Design review of a minibinder against a reverse transcriptase RNase H-like domain

The target is a reverse transcriptase RNase H-like domain-containing protein from Phytophthora fragariae, possibly just one domain of it.

Target sequence: MLPDTSRPFHVVSDASDFAIGCALMQFDAEGRERVVSYQSRQMKPAEKNYPVHDKELLAMRYALIKFRVYLLGEQTFAVYTDHASLRTAMKSPHLSQRMARWLSFFAEYNCVVHYKPGKN

Starting minibinder: QKAIEKLSPSSKRKAKRFSRLIRFFLSYRRLYSKAEESSSSEKEKKGKRDYMAEIEKVFLALYKEEAAHFSPEVIKEIEEAGAQ

Here is the predicted structure of the unmutated complex.
Amino acid sequence: MLPDTSRPFHVVSDASDFAIGCALMQFDAEGRERVVSYQSRQMKPAEKNYPVHDKELLAMRYALIKFRVYLLGEQTFAVYTDHASLRTAMKSPHLSQRMARWLSFFAEYNCVVHYKPGKN
Amino acid sequence: QKAIEKLSPSSKRKAKRFSRLIRFFLSYRRLYSKAEESSSSEKEKKGKRDYMAEIEKVFLALYKEEAAHFSPEVIKEIEEAGAQ
């Protein structure tokens, strides 16, 4: 699907033990969700050891980098993340410096985070 | 007219970036509040609270750095923009 810069975008991101992925999305004229662009890459060795919720933030960051040209600006857009990644209880080693860099990065964009709608 | 609109272009960019930082943090915290409510055990709830407490410490440090550039009136407007 070719992007329509006159209509809003949203982002879906996801992470696994092996890869991160994301999609740039729009709704078509019939209100159906359509993929404009899809990106993925393999986890780097150091990233495989991240806590699960840090892997989800990594995937969100990756999406914003890859889709930057469509997402920079004053219009607010949503980033949807997988609910399942947030159910795990986590101990949080090494958060402070990495998280400060990531919060500073996300401040470049006008985004809000939501749960991806439920699956069945 | 809002006090943010009277700032220099440089200060206005900083104010808008600060508002976006607040918006992201609030949306992410809300996500974890919902996840905590659905947790099945006290250990899971504590883990999520501990994680969010650490993120909040990082956010507050960044907030203090950014807030030092603005008057209380401008900060109030920045926070209102971030909360919408």

All structures and effects on binding described here come from computational prediction, and none has been measured in a laboratory.

The first candidate is R20M+F24M+K48E. On the binder's first helix, R20 hydrogen-bonds to the backbone of target A107 and lies along A107 to N110, while F24 sits among target L103, F106, C111 and V113. On the second helix, K48 hydrogen-bonds to the backbone of target R87. The binder carrying these substitutions is predicted to underperform the starting design by a wide margin. It cannot be placed reliably on the target, so its new contacts are unknown. Losing an aromatic ring from a hydrophobic patch could be responsible, as could losing either basic side chain. The starting sequence remains the working design.

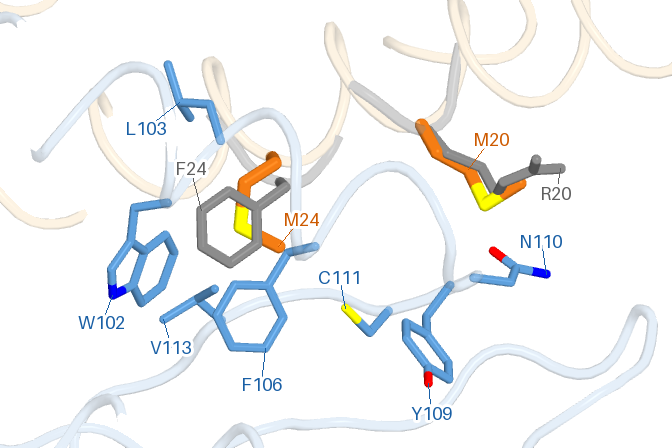
F24M and R20M near target L103, F106, Y109, N110, C111 and V113, with old side chains in gray, new ones in orange and target residues in blue. Here and below, any dashes link polar atoms that lie close in one sampled model; the description keeps to bonds found in a majority of the models.

K16E+R23H+I55L alters binder K16, which forms a salt bridge with target E74, binder R23, which hydrogen-bonds to target N110 and rests on V112, and binder I55, which meets target M99 from the second helix. In the presence of these substitutions, predicted binding appears greatly diminished. E16 has no stable partner, H23 only grazes target C111 and V112, and L55 contacts target M99 and L103. The lost polar interactions are a plausible cause, especially with an acid now near target E74, but the leucine may also contribute.

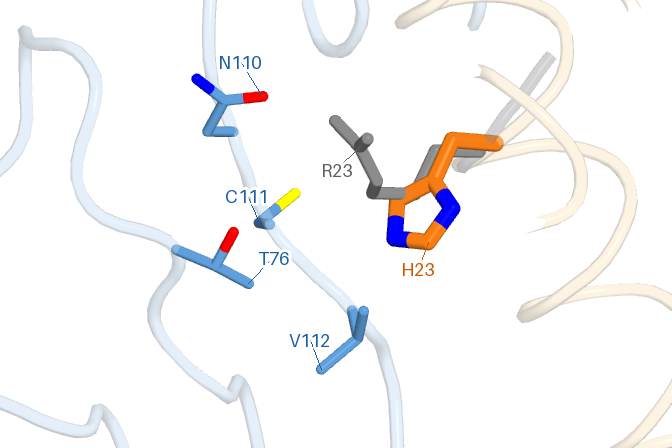
R23H beside target T76, N110, C111 and V112.

E5D changes a loop residue near the binder's N-terminus that makes no lasting contact with the target. This substitution leaves modelled binding essentially as it is. D5 also stays clear of the target, so shortening the side chain while keeping its charge probably alters nothing at the interface. It is not carried forward.

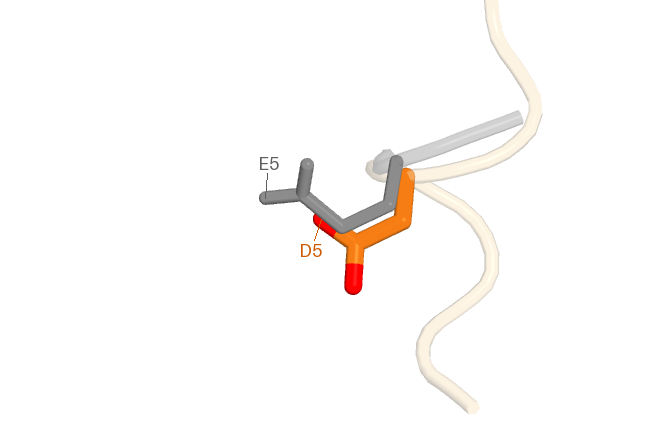
E5D, with no target residue near enough to draw.

S11E puts an acid early in the first helix, where the serine has no consistent target partner. Carrying S11E, the binder is expected to attach with about equal firmness. The glutamate finds no partner either, which suggests that its charge is too remote to matter. The working design keeps S11.

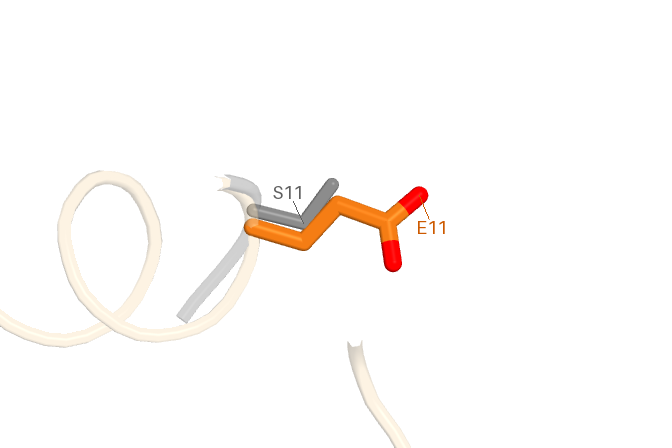
S11E, with no target residue within drawing range.

L21V shortens a first-helix residue that lies against target L103 and A107. The substitution is a large predicted loss for binding. V21 still touches A107 but no longer reaches L103, and new contacts from binder L31 to target V113 and binder A35 to target L86 do not compensate. Leucine's reach probably matters here, and valine's β-branching is also less favorable in a helix. L21 stays.

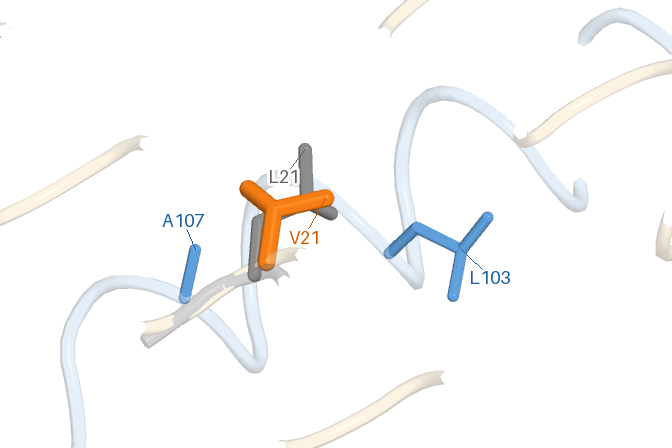
L21V facing target L103 and A107.

F24H changes only the binder phenylalanine that sits among target L103, F106, C111 and V113. This candidate falls far short of the working design in computed binding. No dependable bound arrangement emerges. Histidine keeps a flat ring but is smaller and more polar, so the likely explanation is that this greasy patch needs a nonpolar ring to cover it.

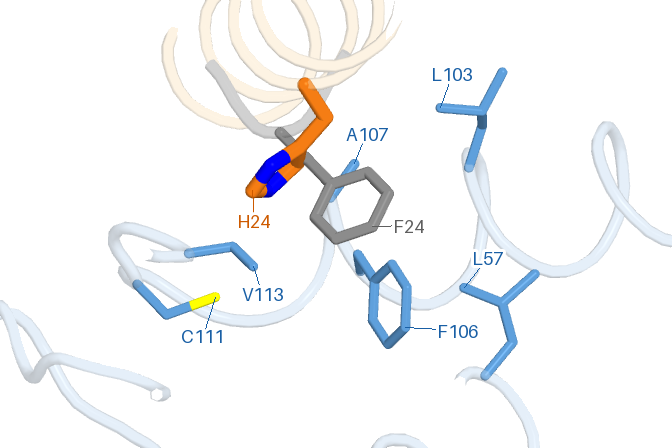
F24H among target L57, L103, F106, A107, C111 and V113.

A35R+S38E+E66Q replaces two small residues late in the first helix and one acid on the second. Binder A35 only brushes target L86 and Y115, S38 just reaches target H83, and E66 has no regular contact. With these substitutions present, predicted binding appears enhanced. R35 forms a salt bridge with target E56 and leans on Y115, E38 hydrogen-bonds to that same tyrosine, and Q66 remains unengaged. Elsewhere, binder F24 gains target M60 and binder Y28 hydrogen-bonds to target E56, while contacts with target H114 and L95 thin out. Longer polar side chains plausibly extend the interface, although no single substitution can be credited. All three enter the working design.

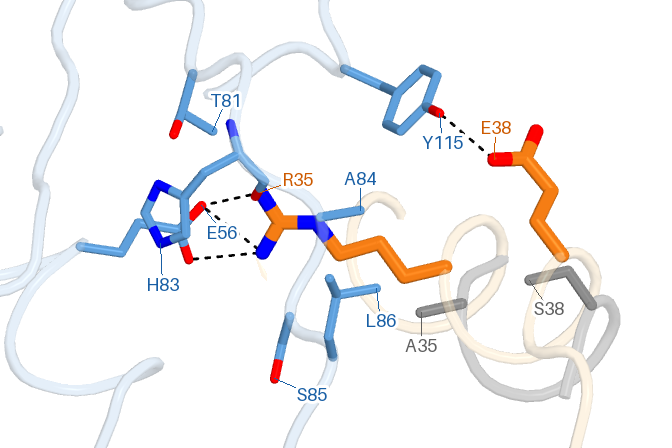
A35R and S38E near target E56, H83, L86 and Y115.

L21H puts a polar ring in place of the leucine, which in the new working design rests on target L103. This change in the binder weakens modelled binding. H21 touches both target L103 and A107, while binder R20 loses target Y109 and binder Y28 loses its bond to target E56. Reaching L103 is apparently not enough, and a nonpolar side chain probably suits that surface better. The leucine is retained.

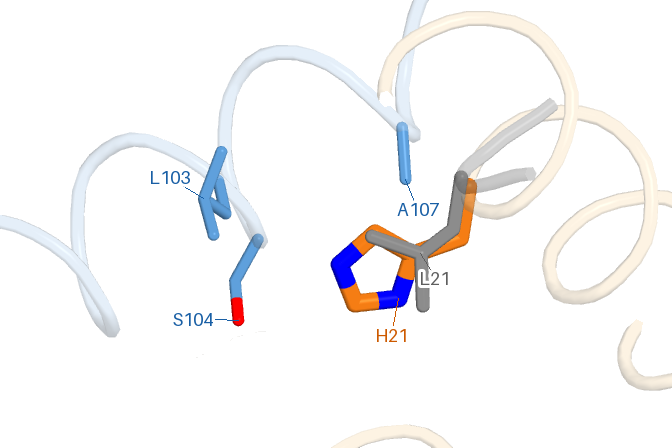
L21H next to target L103, S104 and A107.

L62N replaces a second-helix leucine that also contacts target L103. With L62N, the binder is predicted to hold the target about as firmly as before. N62 makes no persistent contact, and the bond from binder Y28 to target E56 again disappears. Both interactions therefore look dispensable, perhaps because L62 only borders the patch that L21 and F24 cover. The substitution is not adopted.

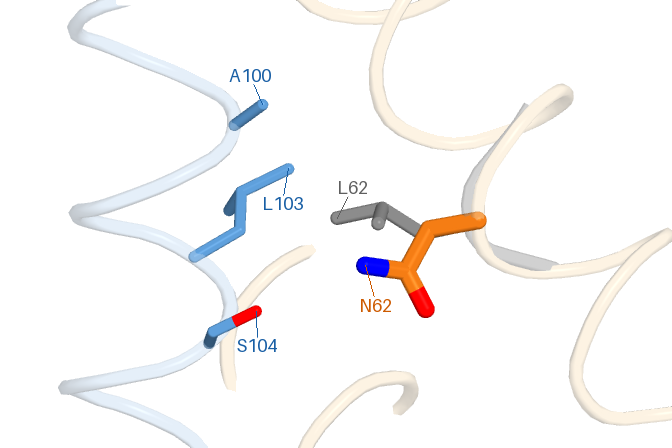
L62N near target A100, L103 and S104.

S27W enlarges a first-helix serine that lies against target V112 and V113 and hydrogen-bonds to the V113 backbone. It is a heavy loss for computed binding. The prediction gives no trustworthy placement for the binder. The helix runs close to a target strand here, so tryptophan probably has too little room, and it also removes the hydroxyl suited to bonding with that strand. S27 stays.

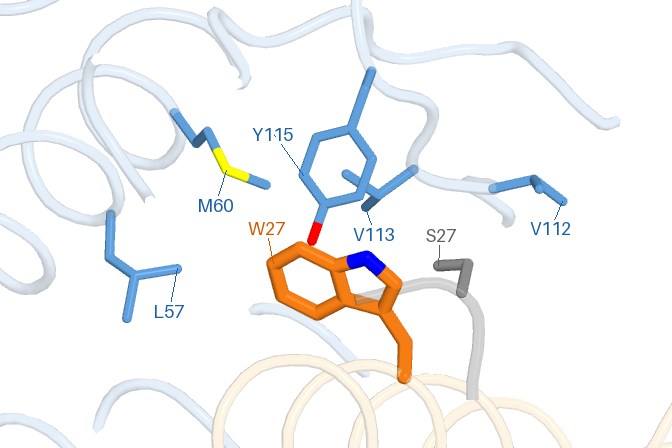
S27W with target L57, M60, V112, V113 and Y115.

L21F+R35Q+K43R changes the leucine on target L103, the arginine that pairs with target E56 and touches Y115, and a second-helix lysine with no settled contact. The resulting binder is predicted to perform far worse than the working design. F21 still meets target L103 and R43 stays free. Q35 gives up the salt bridge, instead bonding to the backbone of target H83 and touching L86 and Y115. Binder K16 also loses its salt bridge to target E74, and F24 loses target M60. A bulkier residue at 21 may shift the helix, but its effect cannot be separated from the others, and none is kept.

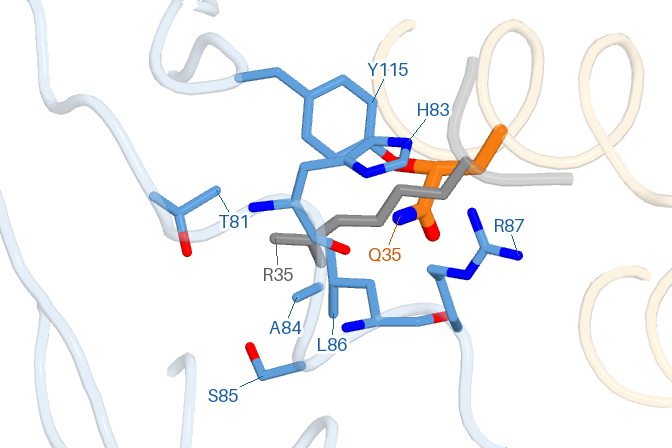
R35Q beside target T81, H83, L86 and Y115.

I55V trims one carbon from the second-helix residue resting on target M99. In its presence, modelled binding appears stronger. V55 keeps the M99 contact, binder R20 gains a hydrogen bond to the backbone of target G73, and binder Y28 loses its bond to target E56. The smaller side chain may let the helices settle differently, though the local contacts do not explain the gain. V55 joins the working design.

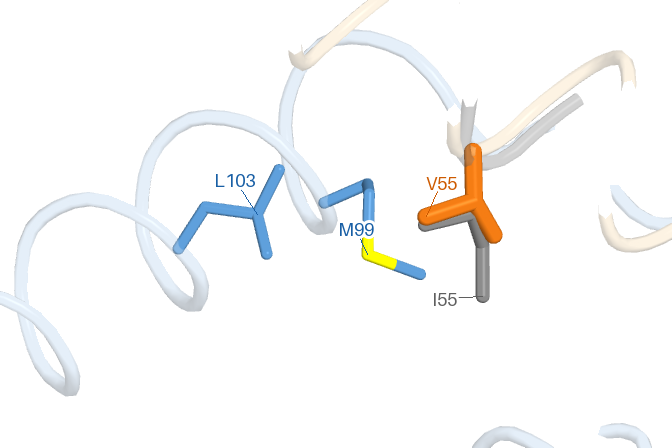
I55V against target M99 and L103.

K43I replaces a binder lysine that, in the updated working design, touches target M90. The substitution leaves predicted binding about where it was. I43 does not hold on to M90, and contacts from binder L21 to target A107 and binder K34 to target Y115 also lapse. Position 43 seems peripheral, and offering the methionine a hydrophobic neighbor brings no benefit. K43 remains.

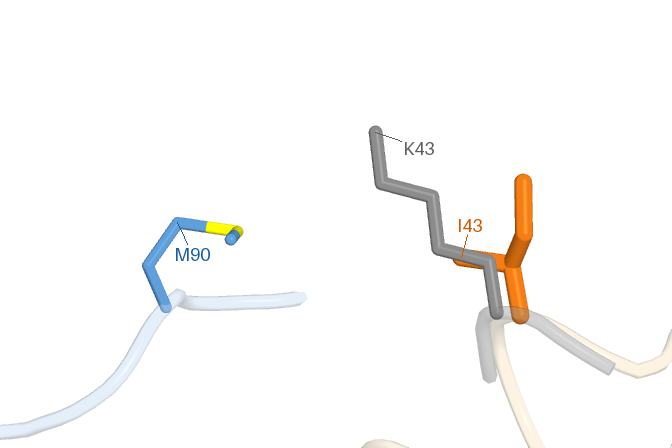
K43I near target M90.

V58S puts a small polar residue where the second-helix valine contacts target S96, M99, A100 and L103. Carrying it, the binder is expected to attach with much the same firmness. S58 keeps target M99 and A100, while binder R20 moves its hydrogen bond from the backbone of target G73 to that of A107. The valine's broad contact evidently overstates its importance, perhaps because other binder residues still cover L103. The working design is unchanged.

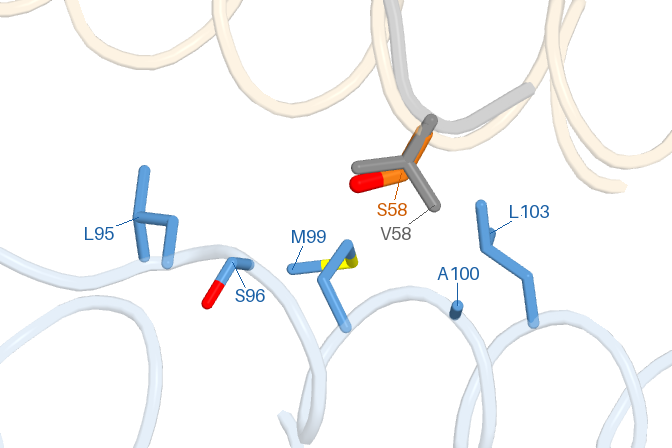
V58S facing target L95, S96, M99, A100 and L103.

F24W+S27V+Y51E alters the phenylalanine in the patch around target M60 and F106, the serine bonded to the target V113 backbone, and a second-helix tyrosine lying on target H53, L95 and M99. The combination is a major predicted loss for binding. No credible complex is available to show new contacts. Tryptophan may overfill the patch, valine has no hydroxyl, and glutamate brings charge to a largely nonpolar surface. Any of these could account for the result, and none is carried forward.

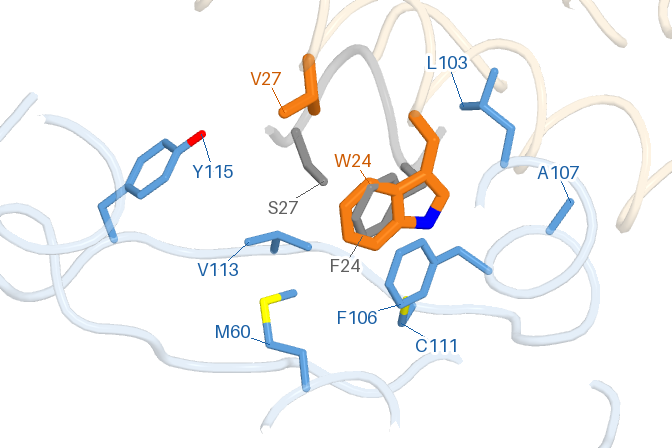
F24W and S27V among target M60, L103, F106, C111, V113 and Y115.

R35A restores the original alanine, removing an arginine that pairs with target E56, bonds to the backbone of D82 and engages Y115. This binder roughly matches the working design in predicted binding. A35 touches only target A84, and binder F24 loses target M60. The salt bridge thus seems unnecessary in this setting, and the earlier gain from A35R+S38E+E66Q cannot simply be assigned to the arginine. With no improvement from the reversal, R35 is kept.

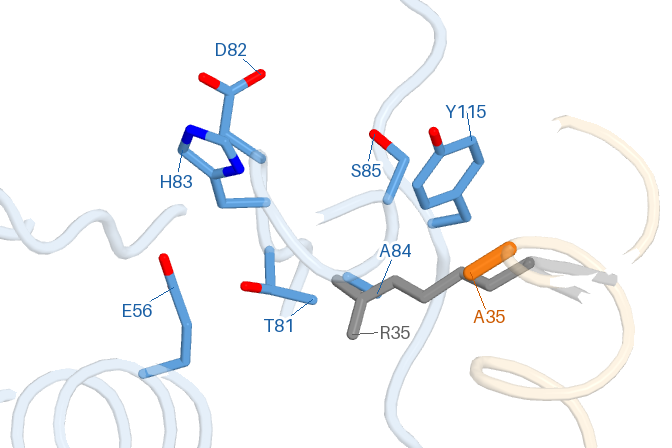
R35A near target E56, D82, A84 and Y115.

Y51Q changes only the binder tyrosine that covers target H53, L95 and M99. With glutamine there, computed binding appears sharply reduced. Q51 hydrogen-bonds to H53 and still touches L95, but no longer reaches M99. Binder V58 also loses target M99, and R20 loses its bond to target G73. A new hydrogen bond apparently cannot replace the broad packing surface of the aromatic ring, so Y51 stays.

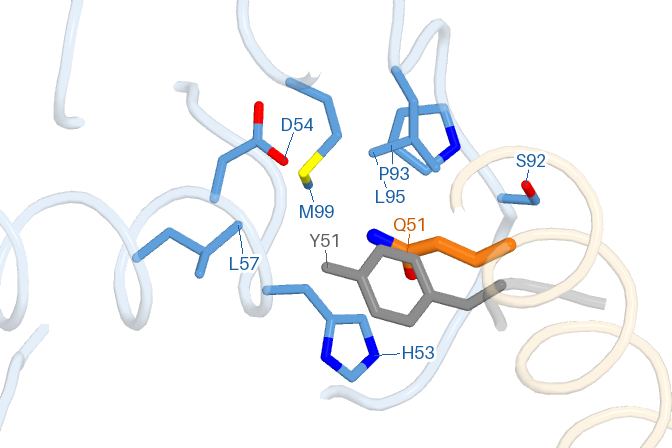
Y51Q with target H53, L57, L95 and M99.

The best design overall carries A35R+S38E+I55V+E66Q. It is predicted to bind better than the starting design, and its interface is modelled with confidence.

Final sequence: QKAIEKLSPSSKRKAKRFSRLIRFFLSYRRLYSKREEESSSEKEKKGKRDYMAEVEKVFLALYKEQAAHFSPEVIKEIEEAGAQ

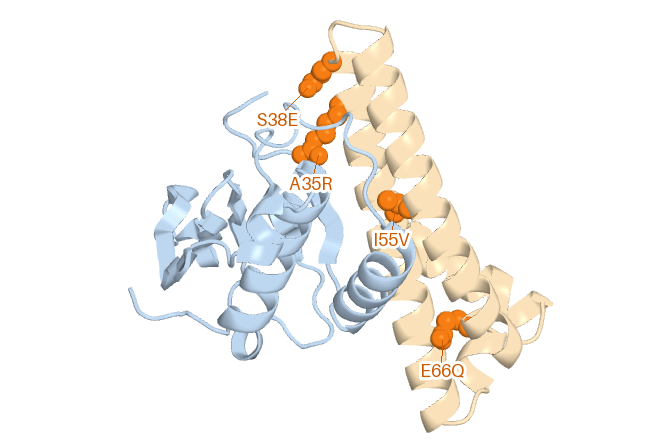
The whole final complex, with the target in pale blue, the binder in pale orange and the side chains that differ from the start as orange spheres.

The predictions favor a binder whose first helix fits closely over the target's L103 to A107 surface and the neighboring C111 to V113 strand. That fit is best served by leucine at binder position 21, phenylalanine at 24 and a small hydrogen-bonding serine at 27. On the second helix, they favor tyrosine at 51 across target H53, L95 and M99, and valine over isoleucine at 55. Basic residues at binder positions 16, 20 and 23, facing target E74 and N110, are worth keeping, though they were changed only in combinations. R35, E38 and Q66 help as a group, with the first two reaching target Y115, but the arginine alone can be given up.

Binder positions 5, 11, 43, 58 and 62 each tolerate the one substitution tried, without predicted gain. The changes to avoid are a shorter or polar residue at 21, a polar ring at 24, bulk at 27 and loss of the aromatic ring at 51.